# A minibinder at the surface of the acetyltransferase YjaB

The starting design was an 80-residue helical minibinder that lay with its third and fourth helices against YjaB, a peptidyl-lysine N-acetyltransferase from Escherichia coli. Every structure and binding effect described here was computed rather than measured.

Target sequence: MVISIRRSRHEEGEELVAIWCRSVDATHDFLSAEYRTELEDLVRSFLPEAPLWVAVNERDQPVGFMLLSGQHMDALFIDPDVRGCGVGRVLVEHALSMAPELTTNVNEQNEQAVGFYKKVGFKVTGRSEVDDLGKPYPLLNLAYVGA

Starting binder sequence: MPEDLEYMKRNMLPILREVGKMPPEEKRELLRKYPPVFFAAIFFFIFGGGFKQLTEEEKEELRALYRTLMEIRKEERRNQ

The two are predicted to dock like this:
């Protein structure tokens, strides 16, 4: 699969929400059903307006996306159907080209993503007992140090 | 401006604080009128790097605003 990176388009909002839903349902089974629904409502309102970087296949179809603000990657979501095809690494490399001191956060309970970040060169620098909404889903703080 | 998330964070935080200080009915009316703008701003601070630079008091202010916005959305869905 050949992966290209571009900005998202406003009209792609529903497709990006679908990627978010599939990714979270595959990797975040620890969330309560109520909180999962709450997060989807927030994401559905936001993604169409968000200035995302999108990974697309050869047919210009989104297969993953990330949100970058300064040196912090706020979000990284990959369609699970293409997991292991290097989409996440390509998005991280794109972020590093703009933000060489890259940081991010990940749910401690998302073991697959924790493993991914460590493999591509992130180190744990801290931990929060709650997520940013104050819910009891601990976050690991990560900083890129090189693989 | 949407391509520069850092610019949005710097300029939206003072606005969110002023909204958070409003009387409850005025706050709800404003949040109901402009929900995409407030969702975007709150999302950037809650899920972005900007939130980590806030005091616990500031974090709770944004969490309270988020809860009010979610209550409004639940009310709107029940009335449909």
């Amino acid at each position: 699969m050949v992966i290209s990176i571009r900005r998202s388009r406003h009209e792609e909002g529903e497709e990006l929400v679908a990627i978010w839903c599939r990714s979270v349902d595959a990797t975040h089974d620890f969330l309560s059903a109520e909180y999962r629904t709450e997060l989807e409502d927030l994401v559905r309102s936001f993604l169409p307006e968000a200035p995302l970087w999108v990974a697309v296949n050869e047919r210009d179809q989104p297969v993953g996306f990330m949100l970058l603000s300064g040196q912090h990657m706020d979000a990284l979501f990959i369609d699970p159907d293409v997991r292991g095809c290097g989409v996440g690494r390509v998005l991280v490399e794109h972020a590093l080209s703009m933000a060489p001191e890259l940081t991010t956060n990940v749910n401690e309970q998302n073991e697959q993503a924790v493993g991914f970040y460590k493999k591509v060169g992130f180190k744990v620098t801290g931990r929060s007992e709650v997520d940013d909404l104050g819910k009891p889903y601990p976050l690991l703080n990560l900083a890129y140090v090189g693989a | 401006m949407p391509e520069d998330l850092e610019y949005m964070k710097r300029n939206m935080l003072p606005i969110l604080r002023e909204v958070g200080k409003m009387p409850p009915e005025e706050k709800r009316e404003l949040l109901r009128k402009y929900p995409p703008v407030f969702f975007a701003a709150i999302f950037f601070f809650i899920f972005g790097g900007g939130f980590k630079q806030l005091t616990e008091e500031e974090k709770e202010e944004l969490r309270a605003l988020y809860r009010t916005l979610m209550e409004i959305r639940k009310e709107e869905r029940r009335n449909q």

On binder helix 3, Phe39, Ala40 and Phe43 covered a helical target patch formed by Leu42, Ser45 and Phe46, while the binder's Ile46 and Phe47 reached the target loop around Leu133. Just beyond that helix, the backbone of binder Gly49 hydrogen-bonded to Asp74 on a target strand. Helix 4 added polar links, from binder Arg63, Tyr66, Arg73 and Arg77 to target Asp132, Glu38, Ser45 and Asp41, respectively. Each mutant was built on the running best, initially this design, and compared with it.

## Helix 4 and its surroundings

The first swap, Tyr66→Ile, replaced a binder residue that hydrogen-bonded to target Glu38 and lay against Glu38, Leu42 and Leu133. The predicted verdict was essentially unchanged binding, and tyrosine was retained. The mutant could not be placed reliably on the target, so its contacts cannot explain why losing the ring and hydroxyl mattered so little.

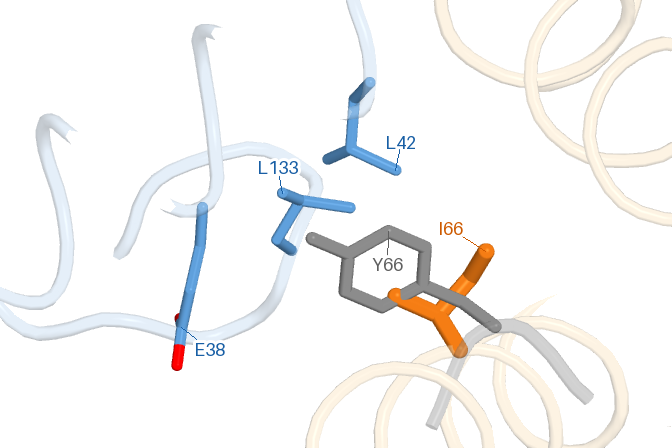
Tyr66→Ile, with the old side chain in gray, the new one in orange, and target Glu38, Leu42 and Leu133 in blue. Dashes in these pictures mark polar contacts in a single prediction; the text counts only contacts that most of the models share.

Binder Met70 only grazed target Glu38 and Asp41. The binder carrying Met70→Arg was predicted to underperform the running best and was set aside. Arginine might seem suited to these acidic neighbours, but no dependable bound structure emerged to show a salt bridge or explain the loss.

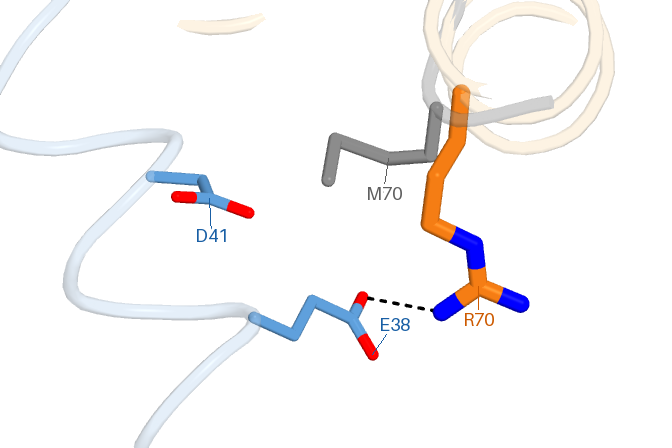
Met70→Arg beside target Glu38 and Asp41.

Phe47→Trp + Arg73→Asn altered a binder ring touching target Leu42 and Leu133, along with the arginine bonded to target Ser45. The pair was computed to destabilize binding and was dropped. Its binding geometry was uncertain; crowding by the larger indole and the shorter reach of asparagine are both possible causes.

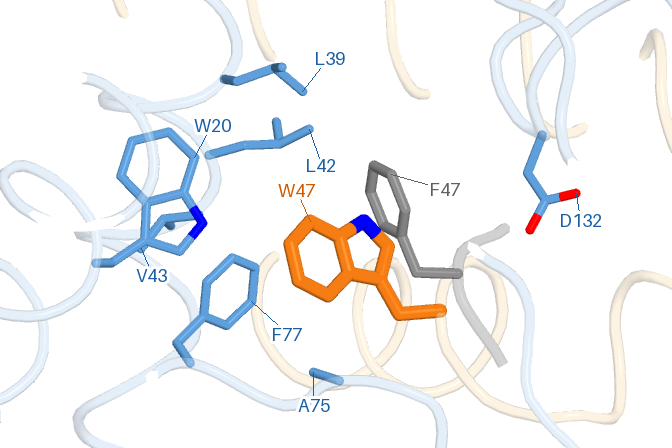
Phe47→Trp among target residues including Trp20, Leu39, Leu42 and Phe77.

Glu6→Ala + Met70→Lys combined a helix 1 position lacking steady target contact with the methionine bordering target Glu38 and Asp41. The prediction called this mutant worse, leaving the starting design in place. Again the placement was unreliable. Both mutants with a positive charge at binder position 70 had now lost ground, although here the alanine may have contributed.

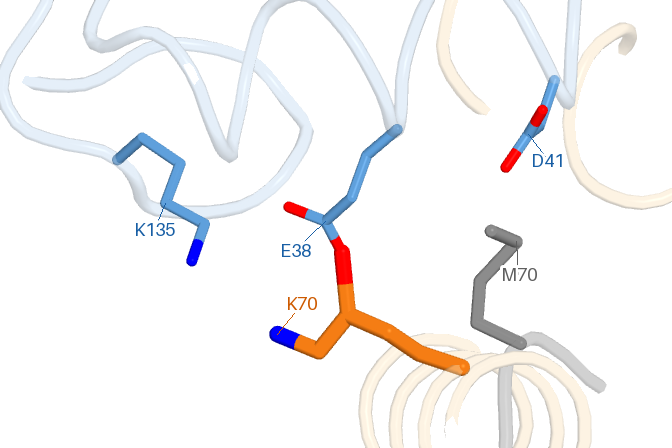
Met70→Lys near target Glu38, Asp41 and Lys135.

## Helix 3 and the central patch

Ile46→Ser changed a binder side chain resting on target Asp132 and Leu133. In this mutant the modelled association was slightly stronger, and it became the running best. Serine only brushed those residues, but binder Ile42 now met target Leu42, and binder Lys74 paired with target Glu34. Binder Phe47 lost target Leu42, and the salt bridge from binder Lys52 to target Asp132 disappeared. The smaller side chain may have let the helices settle differently, for a modest net gain.

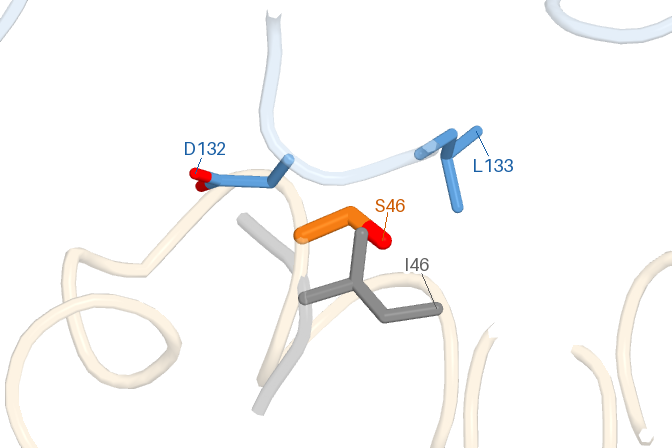
Ile46→Ser beside target Asp132 and Leu133.

Next came Glu3→Tyr + Phe39→Glu. Binder Glu3 had no steady partner, while Phe39 by now lay against target Asp41 and Leu42. Predicted binding was better than that of the running best, and both swaps were carried forward. Tyr3 settled on target Phe46 and Glu49, and Glu39 kept contact with Leu42 while hydrogen-bonding to Ser45. Binder Tyr66 also reached target Lys135, although Arg73 lost a salt bridge it had formed with target Asp41. Either the added aromatic cover or the new hydrogen bond could account for the gain.

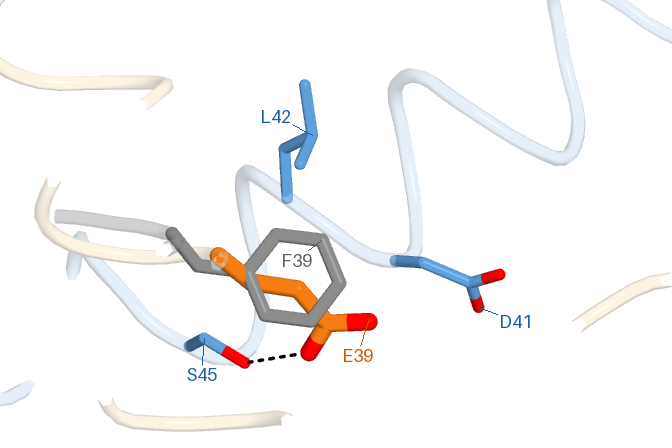
Phe39→Glu with target Asp41, Leu42 and Ser45.

Pro2→Tyr + Glu39→Lys + Ala40→Pro replaced that glutamate, a proline skimming target Glu49 and Pro51, and an alanine seated on target Ser45 and Phe46. The computed verdict was reduced binding, so none was kept. Lys39 formed a salt bridge with target Asp41, but Tyr2 found no steady partner and Pro40 made only glancing contact. Backbone hydrogen bonds from binder Gly48 and Gly49 to target Ser69 and Asp74 were lost. Proline, which lacks an amide hydrogen, may have disturbed helix 3, though its effect was not isolated.

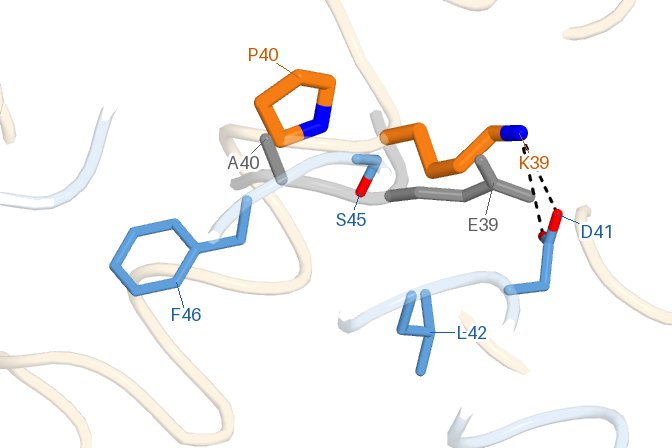
Glu39→Lys + Ala40→Pro facing target Asp41, Leu42, Ser45 and Phe46.

Ala40→Tyr + Phe47→Leu changed the same alanine and the binder ring then touching target Leu39 and Leu133. This mutant was predicted to bind less well than the running best and was discarded. No trustworthy arrangement was obtained, but tyrosine may have been too large for the space alanine occupied.

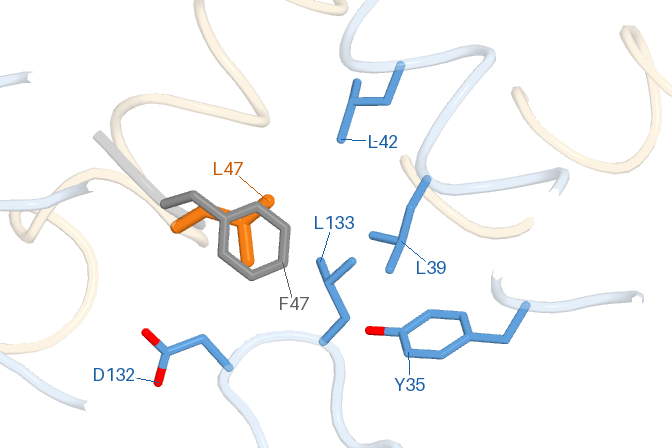
Phe47→Leu near target Tyr35, Leu39, Leu42 and Leu133.

## The outer helices and the N-terminus

Glu26→Lys reversed a charge on binder helix 2, at a site without steady target contact. The change was computed to be neutral for binding and was not adopted. Lysine likewise stayed clear of the target, which probably explains the indifference.

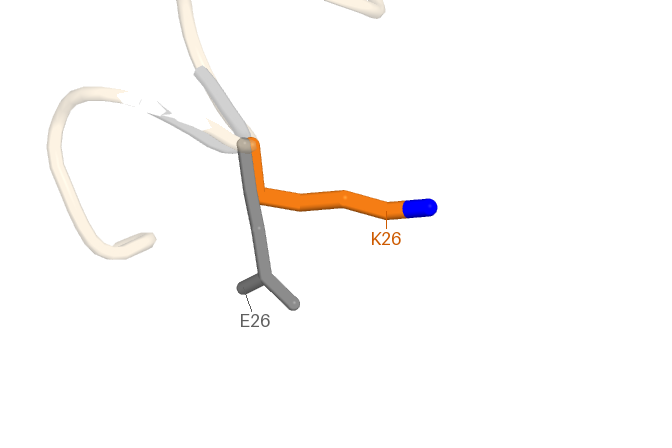
Glu26→Lys, with no target residue close enough to be drawn.

Met1→Ser + Leu5→Arg involved two more binder residues without lasting target contacts. The prediction called the pair worse, and it was rejected. Ser1 remained free, whereas Arg5 bonded to the backbone of target Ser69, touched His72 and formed a salt bridge with Asp74. Meanwhile, binder Tyr3 left target Phe46 and Glu49, and binder Phe44 also lost Phe46. The new polar links apparently did not repay the lost aromatic packing.

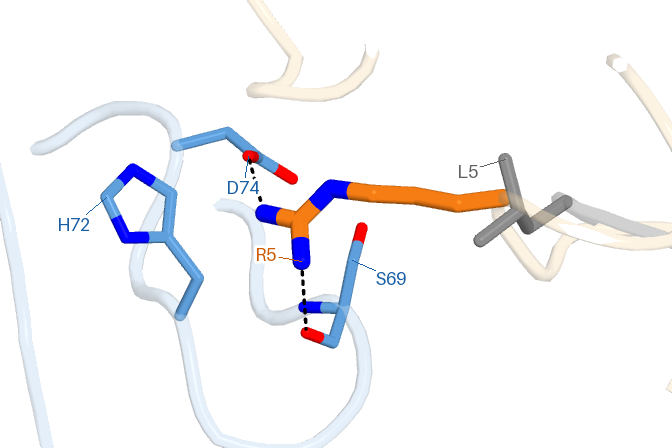
Leu5→Arg with target Ser69, His72 and Asp74.

## Around target Phe46

Tyr3→Phe + Glu39→Leu + Ala40→Pro altered the binder's ring on target Phe46 and Glu49, its hydrogen bond to Ser45, and its alanine against Ser45 and Phe46. Modelled binding was weaker than in the running best, which stood. Phe3 preserved the tyrosine's contacts, but binder Leu39 and Pro40 rested only on target Ser45, and binder Gly48 lost its bond to target Ser69. This suggests that the cost lay in helix 3, without separating the swaps.

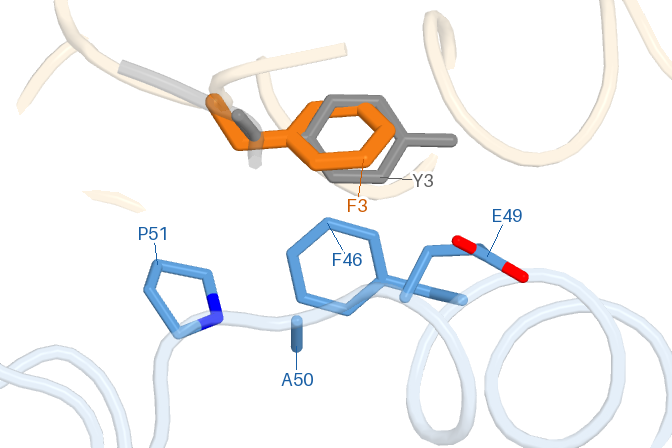
Tyr3→Phe beside target Phe46, Glu49, Ala50 and Pro51.

Pro2→Asn + Glu39→Ile + Phe43→Tyr changed the proline near target Glu49 and Pro51, the glutamate bonded to Ser45, and a ring covering target Leu42, Val43 and Phe46. Predicted binding was worse, and the swaps were abandoned. Asn2 made no steady contact, Ile39 touched Ser45 without a hydrogen bond, and Tyr43 kept the same neighbours. Binder Phe47 shifted from target Leu39 and Leu133 to Val43 and Phe46. That shift, the missing bond or a hydroxyl in nonpolar surroundings could each have contributed.

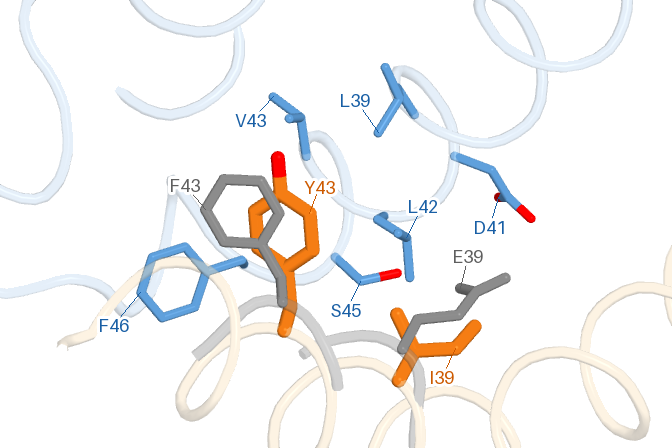
Glu39→Ile + Phe43→Tyr with target residues including Leu42, Val43, Ser45 and Phe46.

## Binder position 47 and the target's Glu49 loop

Phe47→Arg replaced the binder ring lying on target Leu39 and Leu133. The predicted verdict was about equal binding, so phenylalanine stayed. Arg47 formed a salt bridge with target Asp131, but binder Gly48 lost its bond to Ser69, and the binder's N-terminus moved, taking Tyr3 off Phe46 and Glu49. Gains and losses may have cancelled.

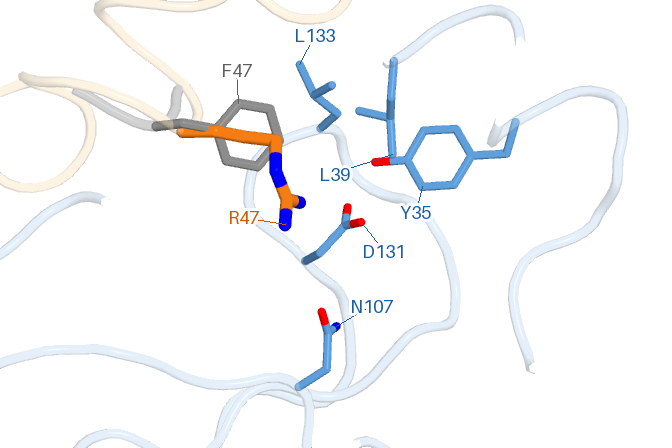
Phe47→Arg near target Tyr35, Leu39, Asp131 and Leu133.

Met1→Ser + Phe47→Gln + Leu65→Val changed that same ring and two binder residues lacking steady target contact. The mutant was predicted to outperform the running best by a wide margin and replaced it. Gln47 lay against target Asp74, Ser1 grazed Glu49 and Pro51, and Val65 stayed off the interface. Binder Phe44 gained target Leu67 and Tyr66 packed against Glu38, although the Gly48 bond to Ser69 was lost. An uncharged amide plausibly suited the surroundings of Asp74, but the gain cannot be assigned to glutamine alone.

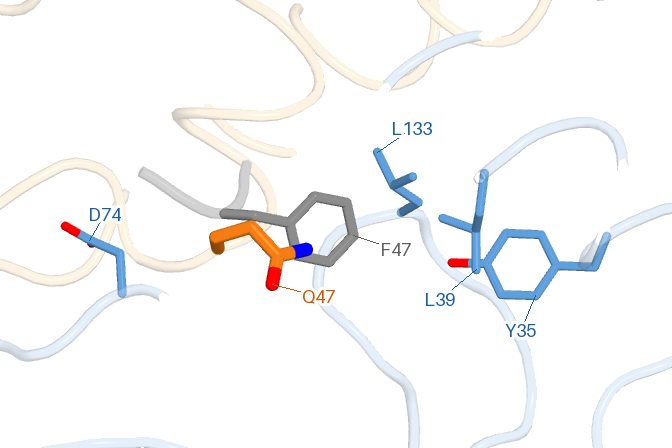
Phe47→Gln with target Tyr35, Leu39, Asp74 and Leu133.

Pro2→Arg + Asp4→Thr replaced a binder proline now resting on target Glu49 and an aspartate with no steady partner. Computed binding was better than that of the running best, and both swaps were kept. Arg2 and Tyr3 each formed a main-chain hydrogen bond with the backbone of Glu49, Thr4 lightly touched Pro51, and binder Met8 joined the packing on target Phe46. Removing proline may have freed the backbone to pair with this loop, and the more positive terminus may have suited Glu49.

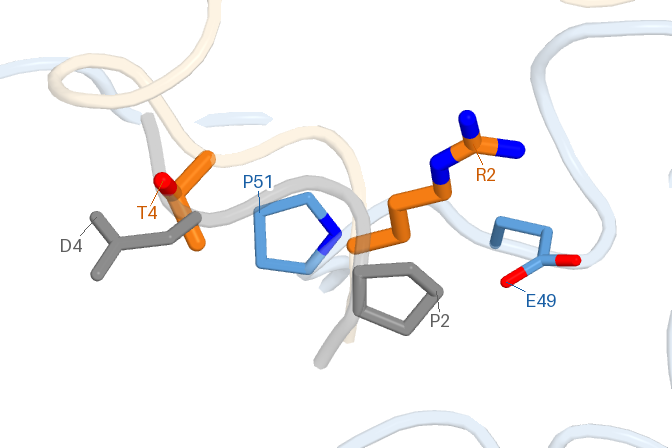
Pro2→Arg + Asp4→Thr beside target Glu49 and Pro51.

## The assembled interface

This last mutant was the overall best, with a confidently modelled interface and predicted binding far better than at the start. It carried Met1→Ser + Pro2→Arg + Glu3→Tyr + Asp4→Thr + Phe39→Glu + Ile46→Ser + Phe47→Gln + Leu65→Val.

Final binder sequence: SRYTLEYMKRNMLPILREVGKMPPEEKRELLRKYPPVFEAAIFFFSQGGGFKQLTEEEKEELRAVYRTLMEIRKEERRNQ

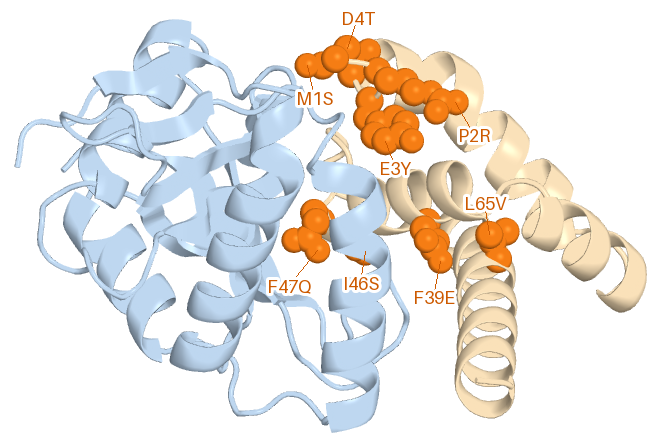
The final complex, with the target in pale blue, the binder in pale orange, and side chains that differ from the start as orange spheres.

The predictions favor a nonpolar centre over target Leu42, Val43 and Phe46, supplied by aromatic binder residues at 3, 43 and 44, together with Met8, Ile42 and a small Ala40. Around it they favor polar side chains: glutamate at binder position 39 for target Ser45, glutamine at 47 near Asp74 and, slightly, serine at 46. Backbone bonds secure the edges, from binder residues 2 and 3 to target Glu49 and from binder Gly49 and Gly50 to Asp74. On helix 4, the favored design keeps Arg63 against the target's Asp131–Gly134 loop, Tyr66 and Met70 on Glu38 and Leu42, and Lys74 and Arg77 paired with Glu34 and Asp41.

The predictions argue against a positive charge at binder position 70. Less certainly, because the swaps came in combination, they disfavor proline or tyrosine at 40, replacement of Glu39, and salt bridges gained at the expense of aromatic packing on target Phe46.